Target, Thioredoxin-related transmembrane protein 2: GSSGSSGYIKYFNDKTIDEELERDKRVTWIVEFFANWSNDCQSFAPIYADLSLKYNCTGLNFGKVDVGRYTDVSTRYKVSTSPLTKQLPTLILFQGGKEAMRRPQIDKKGRAVSWTFSEENVIREFNLNELSGPSSG

Starting nanobody, numbered sequentially along the chain: EVQLVESGGGLVQTGDSLRLSCAASGSDIAGVVVAWFRQAPGKQRELVARVIDEDDIDYADFAKVRFTISRDTAKQTVYLQMSSLRPEDTAVYYCAVNEGGEDYWGQGTQVTVSS

Co-folded model of the target and the binder:
């Protein structure tokens, strides 16, 4: 665990990810799919925690799931843990219990389209300012 | 059914250069992720170099100056050019590709660098 971690991030297992996405379809979820061995995931962790502190609200919640531990989640949500594909981390936005978008995007050849996991890119491309506004509340 | 066959390994001396080849069959390697990994006895397999696309190539720190990954799509072959070899480069070197979401690995080629 990340002792001393701050943020409003719900940790999912292989069952709870499906359950929580279906519990209240009015809630928009952003979910990080990660593995503890990935340096890119380790580098993103403090950024994701900070974003959760800034943007978590009634209508927009933040989650994460360890796909290195729960490999069936990797298959179900099509997030490869292969060291070749560079798909970790993957952020997926769920609206109405269904995937609305993800980053990085995957091209027709199965390659992750290069995308920088910065605070600014997540805010802009996942439209966090709009999702966390009064209409989400 | 991608098949990968590495070649070019062997015994060399410190400071030598060596080029590893990885012949691919069963798929076009243009536009797919290709990589070289290595594993020394008693150690975990580690990335040497990976081509995500032509503008996105990752090298391990130990390889950034001394090693170059490349591919020849006409020959369907992935290469690892190694220079200034050191005893710590001794390992089995594996070629790998990810095609259609599936990883394919070669059987590996042994590189031994004597002092």
């Amino acid at each position: 665990g990340s002792s001393g971690s701050s943020g409003y991030i719900k940790y999912f297992n292989d069952k709870t990810i499906d359950e929580e996405l279906e519990r209240d379809k009015r809630v928009t979820w952003i979910v990080e799919f990660f593995a503890n061995w990935s340096n890119d995931c380790q580098s993103f962790a403090p950024i994701y925690a900070d974003l959760s502190l800034k943007y978590n609200c009634t209508g927009l919640n933040f989650g994460k799931v360890d796909v290195g531990r729960y490999t069936d989640v990797s298959t179900r949500y099509k997030v490869s843990t292969s060291p070749l594909t560079k798909q970790l981390p993957t952020l997926i936005l769920f609206q109405g219990g269904k995937e609305a978008m993800r980053r990085p995007q995957i091209d027709k050849k199965g390659r992750a389209v290069s995308w920088t996991f910065s605070e600014e890119n997540v805010i802009r491309e996942f439209n966090l300012n709009e999702l966390s506004g009064p209409s989400s509340g | 059914e991608v098949q990968l066959v590495e070649s070019g390994g062997g015994l060399v001396q410190t400071g030598d250069s060596l080029r590893l080849s990885c012949a691919a069959s069963g798929s076009d390697i243009a536009g797919v992720v290709v990589a070289w990994f290595r594993q020394a006895p008693g150690k975990q397999r580690e990335l040497v170099a990976r081509v995500i696309d032509e503008d996105d190539i990752d090298y391990a720190d130990f390889a950034k100056v001394r090693f170059t990954i490349s591919r020849d799509t006409a020959k369907q072959t992935v290469y690892l050019q190694m220079s200034s070899l050191r005893p710590e480069d001794t390992a089995v070197y594996y070629c790998a590709v990810n095609e259609g979401g599936e990883d394919y690995w070669g059987q590996g080629t042994q590189v031994t660098v004597s002092s």

All structures and effects described here were computed, not measured by experiment.

## Variant 1: V33I

The first mutation was V33I in the binder's CDR1. The starting design had no reliable docked position, so V33 had no assignable contacts. Predicted engagement with the target strengthened, making this the best design so far. I33 rested against target L84, T85 and R111, and its extra methyl group probably filled space that valine left open.

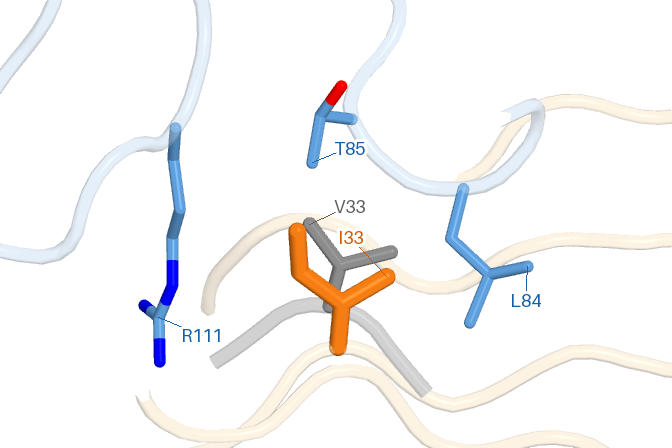
V33I beside target L84, T85 and R111, with the old side chain gray, the new one orange and target residues blue. In every panel, a dashed line is a polar contact in that particular model; a bond that most other predictions lack is treated as absent in the text.

## Variant 2: D56N, A96M, V97A

D56N in CDR2 changed a residue that grazed target S114. In CDR3, A96M and V97A changed residues that leaned on and brushed target L84, respectively. Predicted affinity was far lower than for the best design so far. The variant did not dock reliably. Methionine may have crowded L84, although the three effects could not be separated.

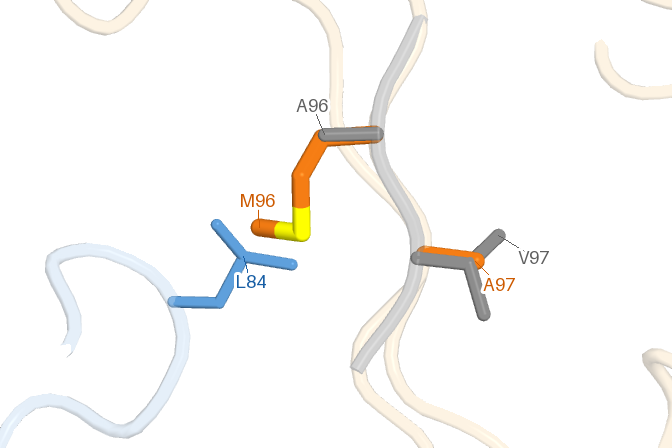
A96M and V97A, overlaid on the earlier pose, with target L84.

## Variant 3: I33N, R50N, I52P

I33N replaced the isoleucine facing target L84, T85 and R111. R50N removed a CDR2 arginine that hydrogen-bonded to the target's P83 backbone and lay along L84 and K86. I52P altered a contact with target K86 and R111, including a backbone hydrogen bond to R111. The model rated this a worse binder, and its placement became uncertain. Short, polar asparagines probably covered L84 poorly, and proline may have distorted CDR2.

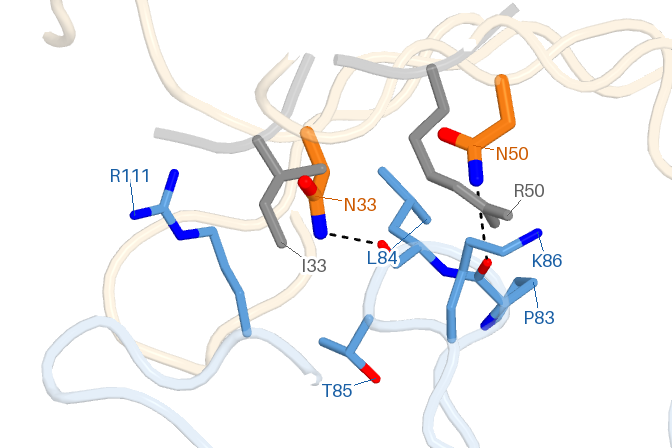
R50N and I33N near target P83, L84, T85, K86 and R111.

## Variant 4: I33L, R50K

I33L and R50K were conservative swaps at two positions touching target L84. Computed engagement fell sharply, with no dependable binding mode. Leucine branches differently from isoleucine, and lysine lacks arginine's flat guanidinium group, so shape may have mattered more than preserved hydrophobicity or charge.

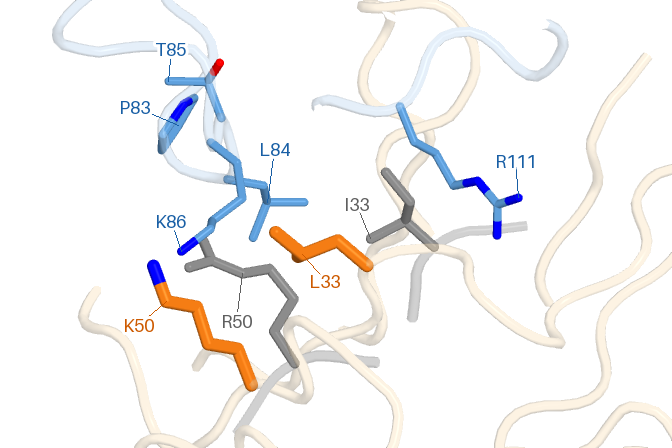
R50K and I33L near target P83, L84, T85, K86 and R111.

## Variant 5: R50L, D53V, D58H

R50L removed the hydrogen bond donor to target P83. D53V and D58H, also in CDR2, replaced aspartates forming salt bridges with target R111 and K86, respectively. Affinity appeared far lower in the prediction, and no clear pose emerged. Losing three polar interactions together probably outweighed any relief of repulsion between binder R50 and target K86.

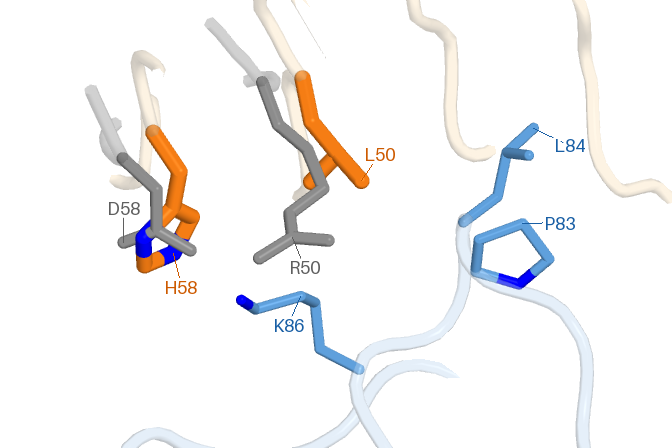
R50L and D58H near target P83, L84 and K86.

## Variant 6: V97P

V97P changed a residue in only light contact with target L84. The variant was predicted to be a much worse binder and could not be placed reliably. So small a contact hardly explained that. Proline may instead have disrupted the strand leading into CDR3.

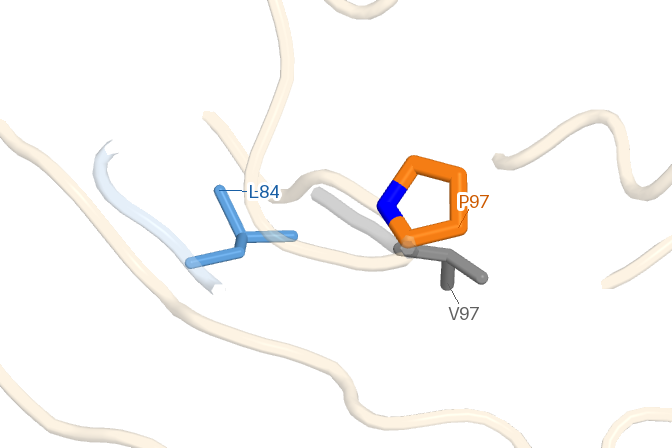
V97P, overlaid on the earlier pose, with target L84.

## Variant 7: I33L, D53Q, D103V

I33L again altered the contact with target L84, T85 and R111. D53Q neutralized an aspartate that paired with target R111 but sat near target D107, and D103V removed a CDR3 hydrogen bond to target S82. Modelled engagement weakened greatly, leaving no settled pose. Valine's side chain cannot hydrogen-bond, though the leucine shared with variant 4 was also a suspect.

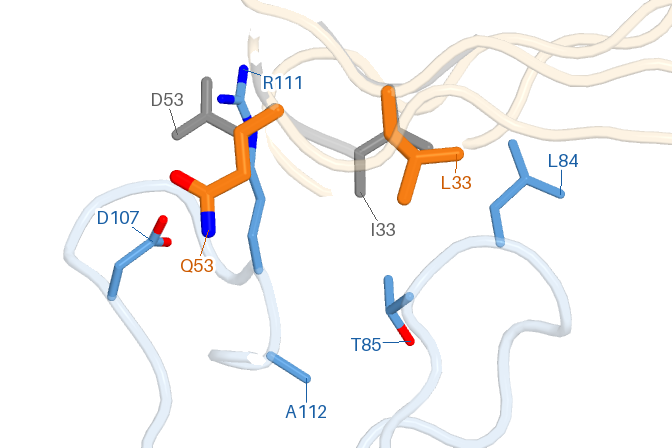
I33L and D53Q, overlaid on the earlier pose, near target L84, T85, D107 and R111.

## Variant 8: I52L, D53S

I52L reshaped the residue lying against target K86 and R111, while D53S removed the charge near target R111 and D107. Predicted affinity was far higher, and this became the best design so far. L52 now lay against target T85 and K86, S53 only brushed R111, and binder D56 gained a hydrogen bond to target S114. The salt bridge and backbone hydrogen bond to R111 were gone. A better-seated CDR2 and less repulsion from D107 may have more than compensated, but neither mutation was tested alone.

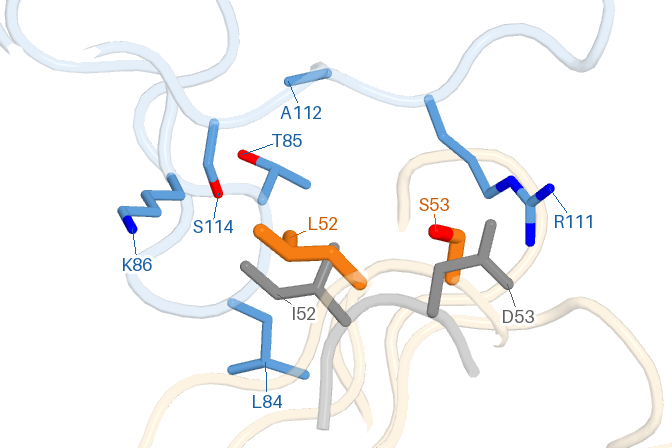
I52L and D53S near target T85, K86, R111 and S114.

## Variant 9: G31N, N98G

G31N added a side chain where CDR1 skimmed target R111, and N98G removed one from CDR3 that sat against target L84 and T85. This was computed to be a much poorer binder, without a trustworthy pose. Glycine at 98 plausibly left a gap and loosened the loop.

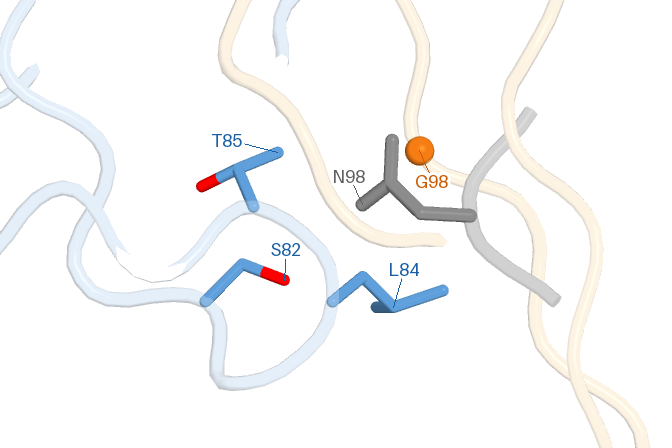
N98G near target S82, L84 and T85.

## Variant 10: G31V, A35S, S53N

G31V and S53N enlarged two residues that grazed target R111. A35S added a hydroxyl to a CDR1 residue just touching target L84. Predicted engagement dropped steeply, and docking became ambiguous. Crowding near R111 or added polarity near L84 could have been responsible.

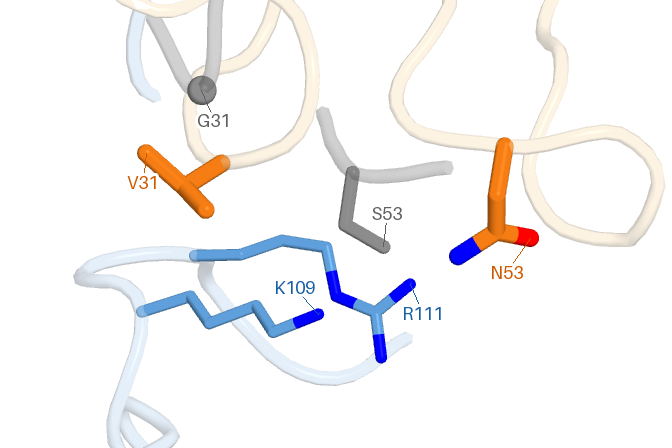
G31V and S53N near target K109 and R111.

## Variant 11: G31W, D58W, D103M

G31W put a large ring at the light contact with target R111. D58W replaced the salt bridge partner of target K86, and D103M replaced a residue that hydrogen-bonded to target S82 and touched L84. Expected affinity was much lower, with no convincing placement. Bulky hydrophobic groups were probably poor substitutes for two carboxylates with polar partners.

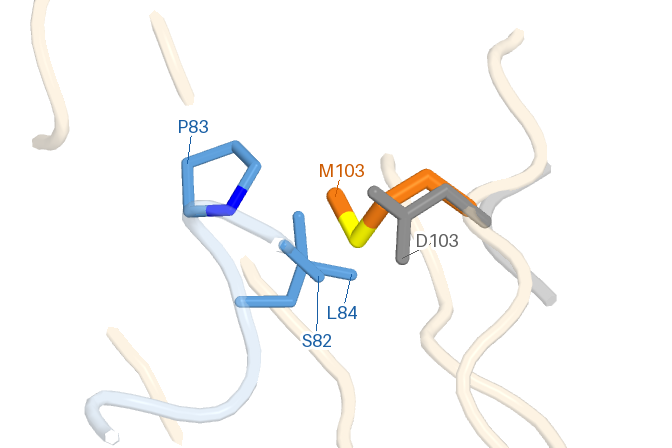
D103M, overlaid on the earlier pose, near target S82, P83 and L84.

## Variant 12: I33Y, R50F, S53T

I33Y and R50F introduced aromatics at two positions flanking target L84, and S53T added a methyl group beside target R111. The prediction was a far worse binder with no well-defined pose. The rings may not have fitted, and phenylalanine could not supply arginine's hydrogen bond to target P83.

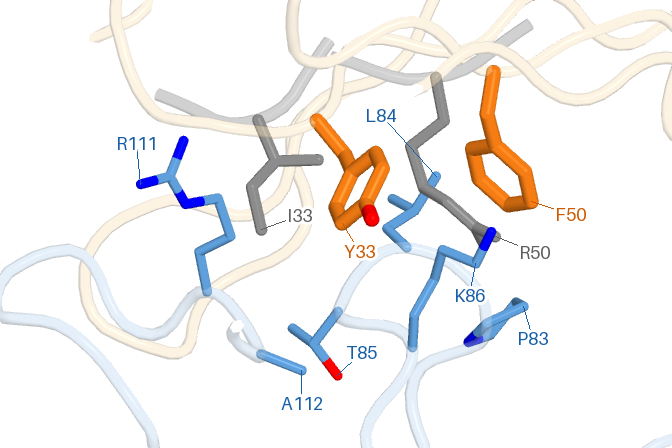
R50F and I33Y near target P83, L84, T85, K86 and R111.

## Variant 13: G31D, G101D, E102K

G31D placed an acid where glycine had skimmed target R111. G101D and E102K changed CDR3 residues with no consistent target contact. Computed engagement increased, giving a new best design so far. D31 formed a salt bridge with target K109, while D101 and K102 still made no lasting contact. That bridge was the likeliest explanation, although indirect effects from CDR3 remained possible.

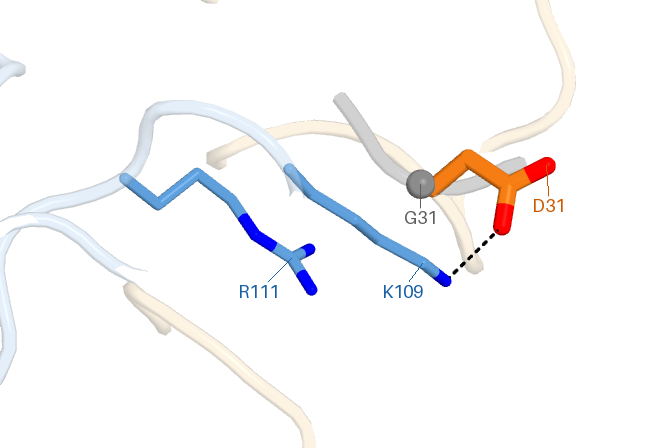
G31D near target K109 and R111.

## Variant 14: A35S

A35S was tried alone, at a position that now had no persistent target contact. Predicted affinity was far below that of the best design so far. S35 brushed target L84, and binder D56 lost a hydrogen bond to target S114. A hydroxyl beside the leucine may have been unfavorable and shifted the binder, which could also help explain variant 10.

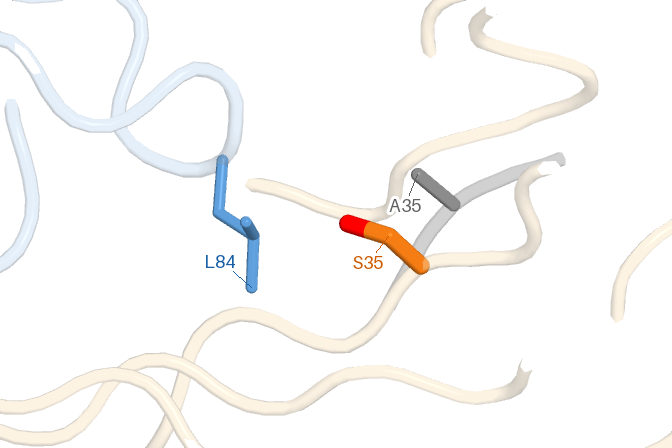
A35S beside target L84.

## Variant 15: S53D, V97G, D103E

S53D restored the acid near target R111, V97G removed a side chain grazing target L84, and D103E lengthened the residue bonded to target S82. The model made this a much weaker binder and found no reliable pose. Renewed repulsion from target D107, a looser CDR3 base or a misplaced carboxylate could each have contributed.

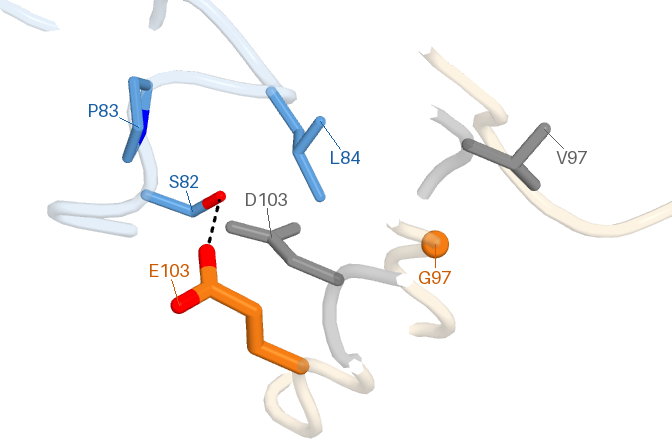
D103E and V97G near target S82, P83 and L84.

## Variant 16: V32A

V32A trimmed a CDR1 residue in marginal contact with target R111. Predicted engagement stayed about level, so the mutation was not kept. A32 still brushed R111, while binder I33 lost its contact there, suggesting that this contact contributed little.

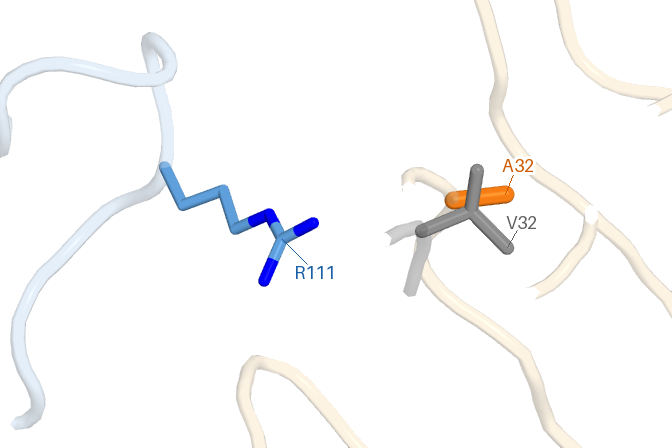
V32A beside target R111.

## What the predictions favor

Variant 13 was the overall best, carrying G31D, V33I, I52L, D53S, G101D and E102K. It was predicted to bind far better than the start, with moderate confidence in its interface.

Final sequence: EVQLVESGGGLVQTGDSLRLSCAASGSDIADVIVAWFRQAPGKQRELVARVLSEDDIDYADFAKVRFTISRDTAKQTVYLQMSSLRPEDTAVYYCAVNEGDKDYWGQGTQVTVSS

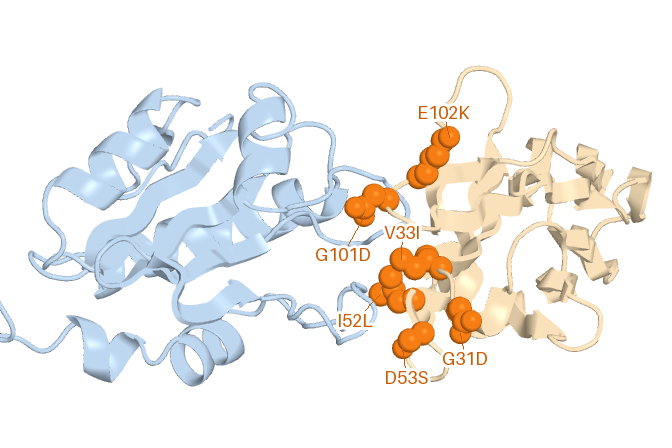
The final complex, with the target pale blue, the binder pale orange and side chains differing from the start as orange spheres.

The predictions favored a close fit around target L84, supplied by binder I33, R50, A96, N98 and D103 together with framework F37 and W105. Isoleucine at 33 was the only gain isolated by a single mutation. Leucine at 52 against target T85 and K86 did well when paired with a small, neutral serine at 53.

Around that core, the favored design matched the target's lysines with acids, D31 for K109 and D58 for K86. It also offered hydrogen bonds from R50 to the target's P83 backbone, D103 to S82 and D56 to S114.

The clearest mutations to avoid were A35S and V97P, each strongly disfavored alone. Every variant replacing I33, R50, D58, V97, N98 or D103 was also predicted to bind worse, though mostly in combinations that left the cause uncertain. The predictions therefore favored preserving the side chains around target L84 and pairing charges at the rim of the site.